Q: How does an antibody grip a surface where charged side chains lie beside exposed hydrophobic ones and bare backbone? The target is the ferrous iron transporter FeoA-like domain-containing protein from Petrotoga.

Target sequence: MYLIELHNGDKAIVKRINGGTNLTRRLLQMGVIPGVEIKVIRNNKYGPMILEIFGNKVMIGRGMASAIEVG

Starting antibody Fv: VH: QVHLVQSGSELKKPGASVKVSCKASGYDFTDYPVKWVRQAPGQGLEWMGWILTNIGFPAYAQGFTGRFVFSLDTSVDTAFLEISSLKTEDTGIYYCATQLISDSSSSSGSPSYSEVWGRGTLVTVSS VL: QSVLTQPPSASGTPGQSVNISCSGSSSVSLSQGVYWYQQLPGTAPKLLIYRNDARPSGVPDRFSGSKSDTSASLAISGLRSEDEADYYCATWDRSLMAELFGGGTKLTVL

The two are predicted to dock like this:
Amino acid sequence: MYLIELHNGDKAIVKRINGGTNLTRRLLQMGVIPGVEIKVIRNNKYGPMILEIFGNKVMIGRGMASAIEVG
Amino acid sequence: QVHLVQSGSELKKPGASVKVSCKASGYDFTDYPVKWVRQAPGQGLEWMGWILTNIGFPAYAQGFTGRFVFSLDTSVDTAFLEISSLKTEDTGIYYCATQLISDSSSSSGSPSYSEVWGRGTLVTVSS
Amino acid sequence: QSVLTQPPSASGTPGQSVNISCSGSSSVSLSQGVYWYQQLPGTAPKLLIYRNDARPSGVPDRFSGSKSDTSASLAISGLRSEDEADYYCATWDRSLMAELFGGGTKLTVL
């Protein structure tokens, strides 16, 4: 299951990042780390997603979000 | 039954190299990263880094960017830690660990998280 | 060296409750969540608590975790002799891109 499939208020744990080295490093620096819980604050079918990771709001583009596998 | 089976203890002299193996079973090896943790005699736990098993991407903690190399052989579901130019201060137990993430039951909503650890590999470096 | 501070030791009697503290610093935030590990003598660490207060399957509910802005606590109720172990807190540090462990607390059950 991928992060972009989740709805507002859904929670999931990051399983792995399916992308190249640069994308992976950037996601890790944003706090999107294997084993970390993410809450979806906003996922419209347009524009960026807003996530909450341990109380911090993080905005992520749909291209990056499509690489995040969750469980 | 998820297991991480580590190679046996090693006795080395300063300047030598060692390669510790960590063979995974009971899960899809490329689903989860493998982390490496060091424990010197009588000391606490020290995170060395991890390797993303799906793309072979290693990341090292600040003090482990030189003589330490993480690698994989996905054909036998095995992670490796290689330490070159061994020093006496490299003496310790080296653990591998992975995380497991499963969907929670539909009643709870939150996904479950657990970890599986190898038993550790003792590396002794003495002249 | 470790930037998470734990008391070096703690003790209790069977049936008692104990708390083990874990403090961050000015350079290390607990915002990425606190993890607790038990290391029985001669064994590998075992995860007791993840994300501040959650338990993996198979960990008894007498182990509980809590967190404030600056510190975290592992509570062990109904102490048993088999709880005698070293206990470590850990957190992810985003700036270092690393997991950081506390120095550990040796729990003695008298």

A: It has to match each patch in both shape and polarity. The structures and binding outcomes discussed here are computed predictions, not measurements. H: and L: mark the antibody's heavy and light chains, residues without a prefix belong to the target, and numbering is sequential along each chain.

Q: What does H:Gln99 to Phe, in CDR-H3, do?

A: Predicted binding is improved. The glutamine rests against Pro34, and the phenylalanine covers Gly35 as well. A flat, nonpolar ring plausibly suits a proline and a glycine better than a polar amide does. The substitution is kept, although H:Asp31 now lies near the like charge of Glu69.

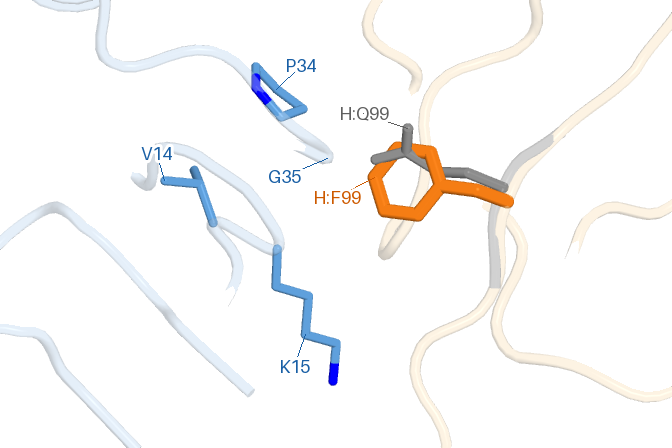
H:Gln99 to Phe beside Val14, Lys15, Pro34 and Gly35, with the old side chain gray, the new one orange and target residues blue. Here and below, any dashes link polar atoms that lie close in one sampled model; only those that persist from model to model count as bonds in the text.

Q: And L:Ser31 to Thr, in CDR-L1?

A: Predicted binding is essentially unchanged. Serine only grazes Phe54, and threonine grazes Phe54 and Asn56, so the extra methyl group finds little to hold. Serine stays.

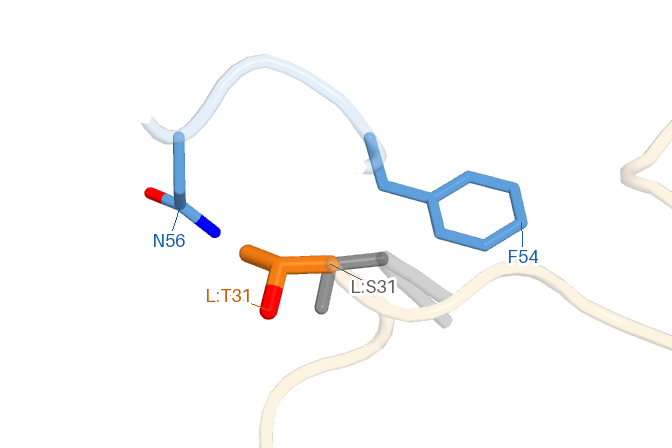
L:Ser31 to Thr, shown with Phe54 and Asn56.

Q: How does H:Asn54 to Gly, in CDR-H2, fare?

A: It is a poorer predicted binder and is dropped. The asparagine hydrogen-bonds to the backbone of Ile17, whereas glycine merely brushes Arg16. H:Trp50 also loses contact with Leu28. The amide probably helps anchor this loop to the target's strand.

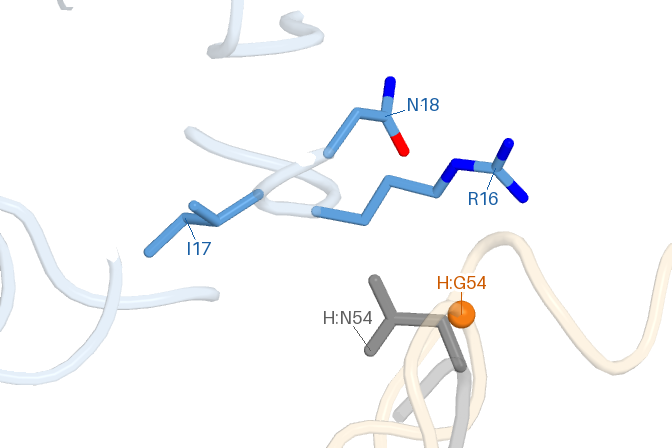
H:Asn54 to Gly, shown with Arg16, Ile17 and Asn18.

Q: What about L:Gly33 to Asp, in CDR-L1?

A: This variant is expected to be a much weaker binder, so glycine stays. The glycine lies just within reach of Phe54, but with aspartate the model finds no reliable placement for the antibody. Crowding or an unwelcome charge could be responsible, though there are no dependable contacts to say which.

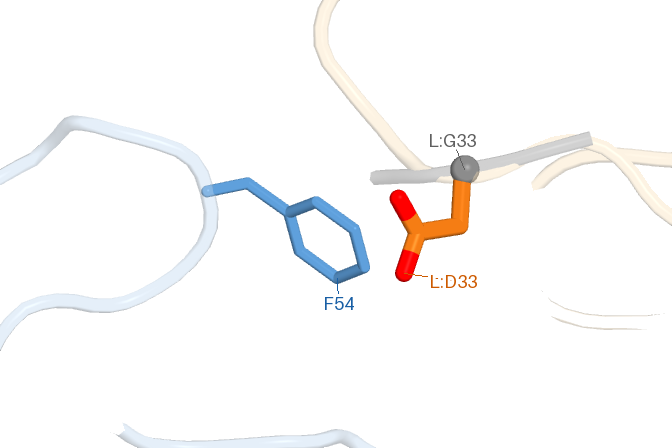
L:Gly33 to Asp near Phe54, with the variant laid onto the earlier design's pose.

Q: Suppose we take H:Asn54 to Arg?

A: Predicted binding is sharply reduced, and the variant is set aside. The asparagine's hydrogen bond to Ile17 gives way to an uncertain binding arrangement. A long cation may fit badly beside Arg16. Together with the glycine result, this suggests that the position wants a compact polar group.

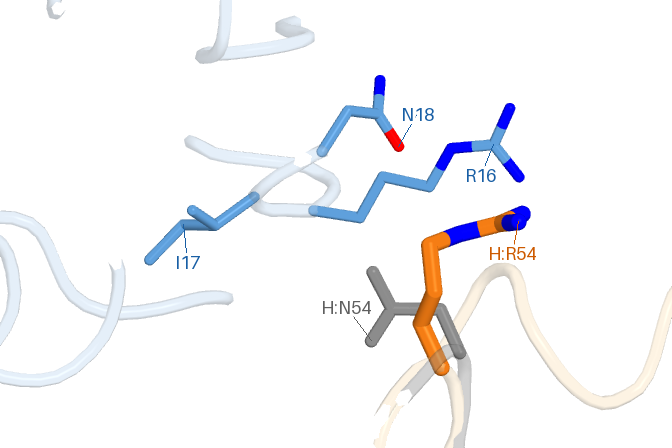
H:Asn54 to Arg, shown with Arg16, Ile17 and Asn18.

Q: What happens with L:Arg94 to Lys, in CDR-L3?

A: Predicted binding stays about level. Arginine hydrogen-bonds to the backbone of Met30, while lysine leans on Gly31 instead. Either long, positive side chain seems acceptable here, and arginine is retained.

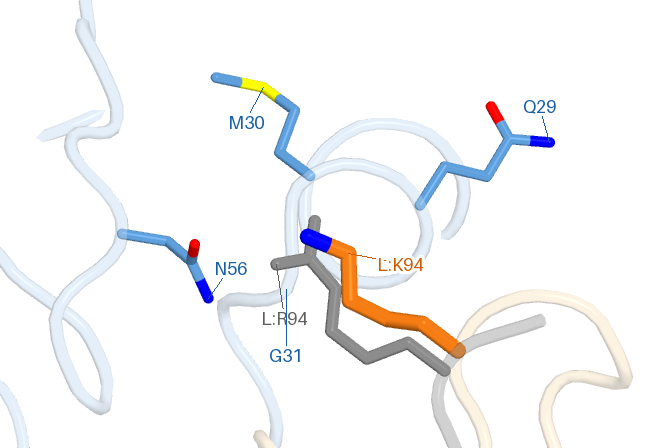
L:Arg94 to Lys, shown with Gln29, Met30, Gly31 and Asn56.

Q: And L:Arg51 to Tyr, in CDR-L2?

A: It is predicted to destabilize the complex severely and is not kept. Arginine lies against Glu37 and forms a salt bridge with it. Tyrosine cannot supply that charge, and the antibody settles in a different orientation, with the ring against Lys15, Pro34 and Gly35. The ion pair probably helps position the whole binder.

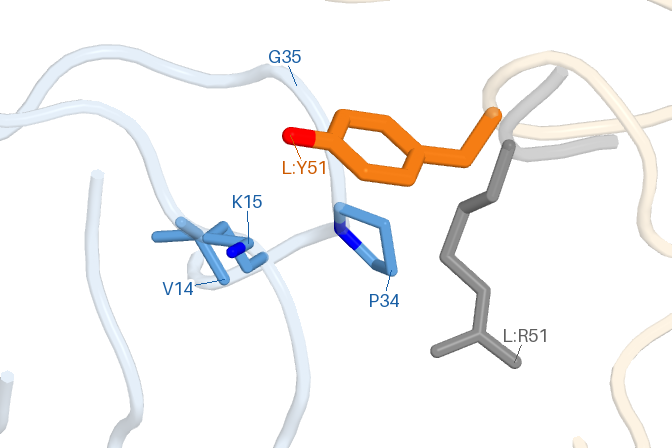
L:Arg51 to Tyr near Val14, Lys15, Pro34 and Gly35, with the old binder laid onto the new pose.

Q: What does H:Ile101 to Asn, in CDR-H3, do?

A: It is a far poorer predicted binder, so isoleucine stays. Isoleucine spans Ile13, Lys15 and Gly71, whereas asparagine reaches only Ile13, and H:Pro111 loses its hold on Gly71. This strand surface appears to want a hydrocarbon cover, which an amide of similar size cannot provide.

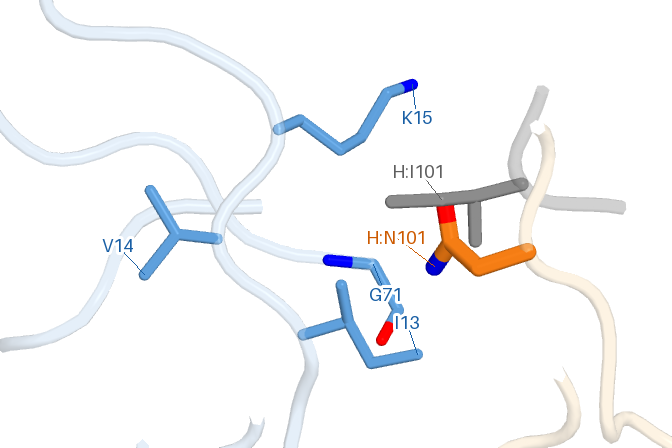
H:Ile101 to Asn, shown with Ile13, Val14, Lys15 and Gly71.

Q: How about L:Trp92 to Leu, in CDR-L3?

A: This is expected to be a stronger binder, and it becomes the best design so far. Tryptophan sits on Ile33, while leucine sits on Val36. L:Gln32 also reaches Val36, L:Ser31 settles against Phe54, and H:Leu52 takes over from H:Trp50 at Pro34. The smaller side chain may let the light chain nestle closer to this hydrophobic patch.

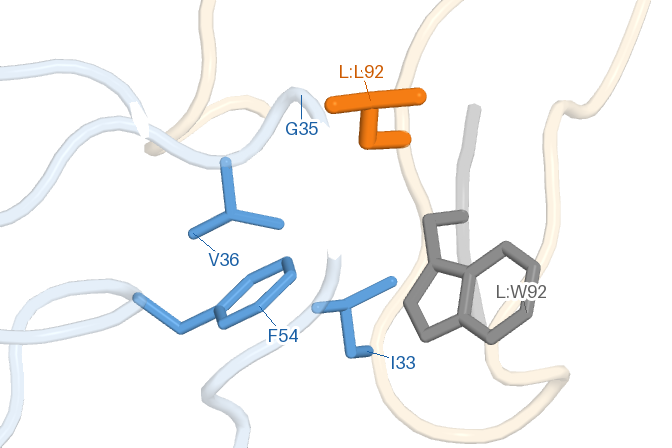
L:Trp92 to Leu, shown with Ile33, Gly35, Val36 and Phe54.

Q: What about H:Asp31 to Leu, in CDR-H1?

A: Predicted binding is greatly reduced, and aspartate is retained. Leucine touches Lys15 and Arg16 but cannot make the aspartate's salt bridges to them. Removing the negative charge near Glu69 does not compensate, nor does the return of H:Trp50 to Pro34. Pairing with this basic patch seems to outweigh the nearby repulsion.

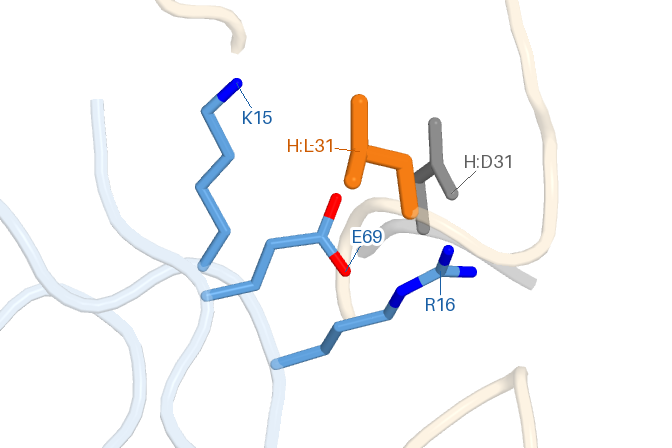
H:Asp31 to Leu, shown with Lys15, Arg16 and Glu69.

Q: And its neighbor, H:Tyr32 to Glu?

A: The variant is expected to be a weaker binder, so tyrosine stays. Both residues lie against Lys15, and glutamate adds a salt bridge. However, H:Asp31 no longer packs against Lys15, and H:Leu52 shifts from Pro34 to Arg16. H:Asn54 gains a hydrogen bond to Asn18, and H:Trp50 regains Pro34. These mixed changes do not clearly explain the loss, but the ring may be worth more than another acid beside H:Asp31.

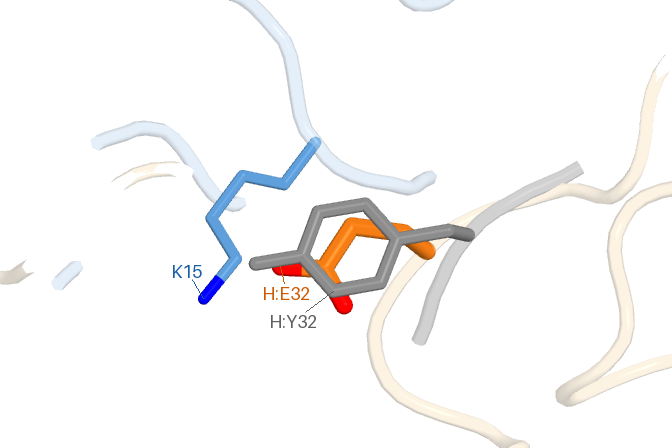
H:Tyr32 to Glu, shown with Lys15.

Q: What does H:Ser105 to Leu, in CDR-H3, change?

A: Predicted binding hardly moves. Serine has only a glancing contact with Met1, and leucine makes no consistent contact at all. A hydrophobic group seems to offer little without a surface to cover, and it is not adopted.

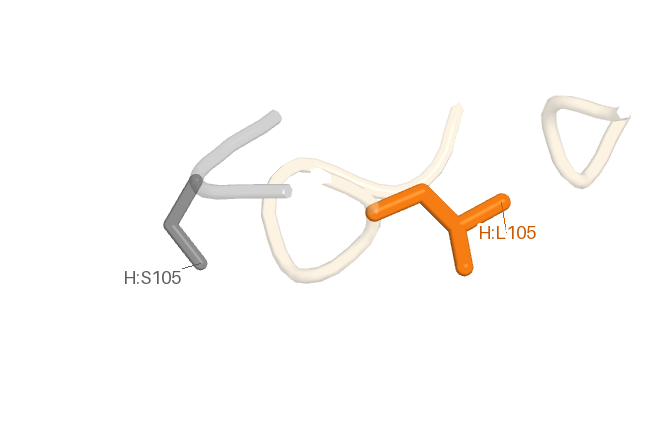
H:Ser105 to Leu, with the old binder laid onto the new pose and no target residue close enough to draw.

Q: How does L:Ser31 to Thr fare now that L:Leu92 is present?

A: Predicted binding is again about the same. Serine now rests on Phe54, and threonine extends that contact to Gly55 with no evident benefit. Serine remains.

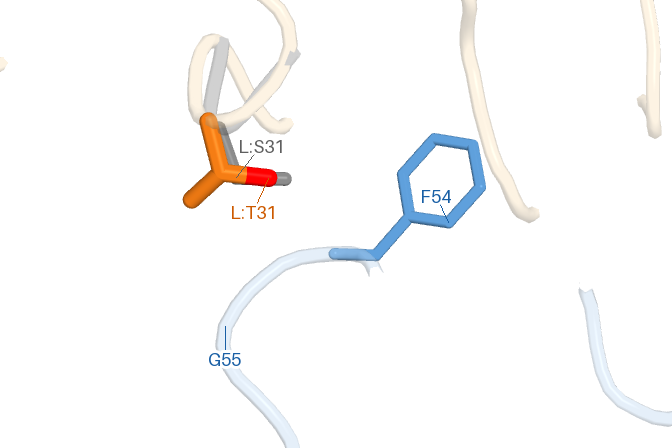
L:Ser31 to Thr, shown with Phe54 and Gly55.

Q: And L:Leu92 to Ile?

A: Predicted binding is effectively unchanged. Isoleucine keeps the Val36 contact and adds Phe54, while L:Arg51 gains a hydrogen bond to the backbone of Gly35. Aliphatic size appears to matter more here than where the chain branches. Leucine is carried forward.

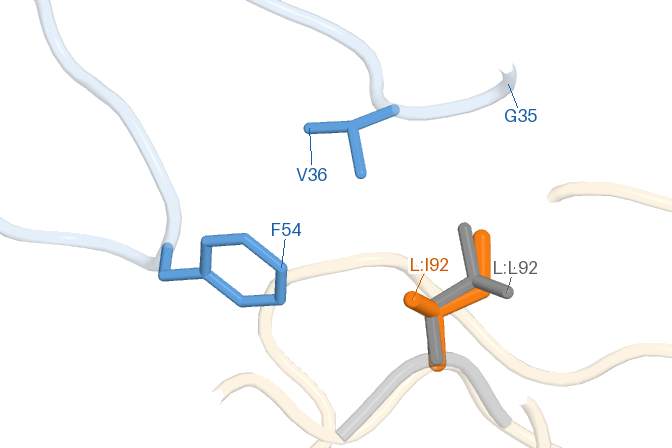
L:Leu92 to Ile, shown with Gly35, Val36 and Phe54.

Q: What happens with H:Leu52 to Tyr, in CDR-H2?

A: It is predicted to stabilize the complex and becomes the best design so far. Leucine touches only Pro34, but tyrosine also reaches Arg16, Ile17 and Thr24, bridging loop, strand and helix. H:Trp50 now lies against Ile33 and Pro34, and L:Leu92 reaches Phe54. This broader packing apparently outweighs H:Asp31 losing its contact and salt bridge with Lys15, and H:Pro111 leaving Gly71.

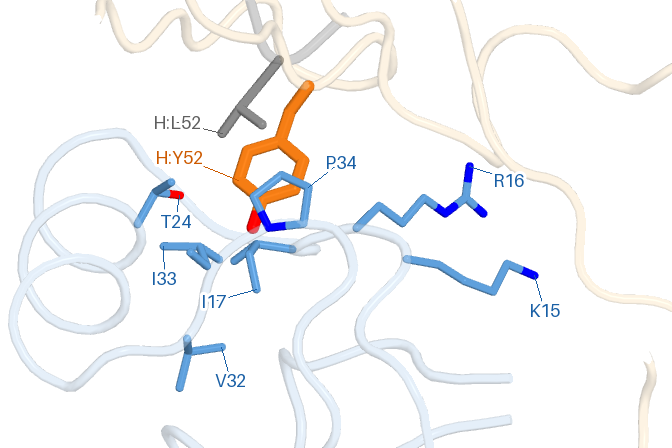
H:Leu52 to Tyr, shown with Lys15, Arg16, Ile17, Thr24, Val32, Ile33 and Pro34.

Q: And H:Tyr52 to Thr?

A: This is a much poorer predicted binder, so tyrosine stays. Threonine keeps no steady hold on the surface that the ring covers, and L:Met97 loses Gly31. The H:Asp31 salt bridge to Lys15 and the H:Pro111 contact with Gly71 return without making up the difference. Across threonine, leucine and tyrosine, greater reach seems to pay here.

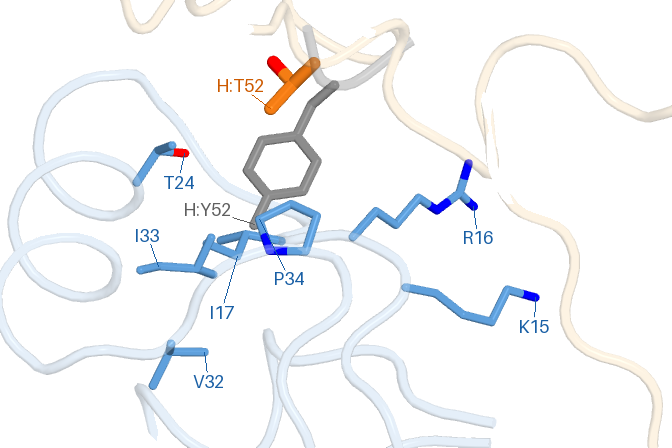
H:Tyr52 to Thr, shown with Lys15, Arg16, Ile17, Thr24, Val32, Ile33 and Pro34.

Q: Which design is best overall?

A: The one combining H:Gln99 to Phe, L:Trp92 to Leu and H:Leu52 to Tyr. It is a far better predicted binder than the starting antibody, and its interface is modelled with confidence.

Final design: VH: QVHLVQSGSELKKPGASVKVSCKASGYDFTDYPVKWVRQAPGQGLEWMGWIYTNIGFPAYAQGFTGRFVFSLDTSVDTAFLEISSLKTEDTGIYYCATFLISDSSSSSGSPSYSEVWGRGTLVTVSS VL: QSVLTQPPSASGTPGQSVNISCSGSSSVSLSQGVYWYQQLPGTAPKLLIYRNDARPSGVPDRFSGSKSDTSASLAISGLRSEDEADYYCATLDRSLMAELFGGGTKLTVL

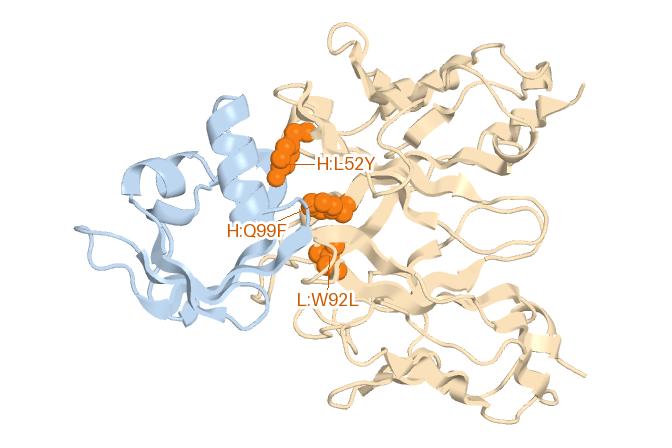
The whole final complex, with the target pale blue, the binder pale orange and side chains that differ from the start as orange spheres.

Q: So what does this target want from a binder?

A: The predictions favor aromatic rings around Pro34, with H:Phe99 extending over Gly35 and H:Tyr52 reaching Arg16, Ile17 and Thr24. They favor medium aliphatic side chains on either flank: H:Ile101 on Ile13 and Gly71, and leucine or isoleucine at L:92 on Val36 and Phe54.

The preferred polar anchors are H:Asp31 paired with Arg16, L:Arg51 paired with Glu37, and H:Asn54 bonded to the Ile17 backbone. L:31, L:94 and H:105 tolerate the substitutions tried, with no clear gain.

The predictions argue against removing those anchors, shrinking H:Tyr52, putting an amide at H:101 or restoring tryptophan at L:92. They also disfavor arginine at H:54 and an acid in place of L:Gly33 or H:Tyr32, even where that acid adds a salt bridge.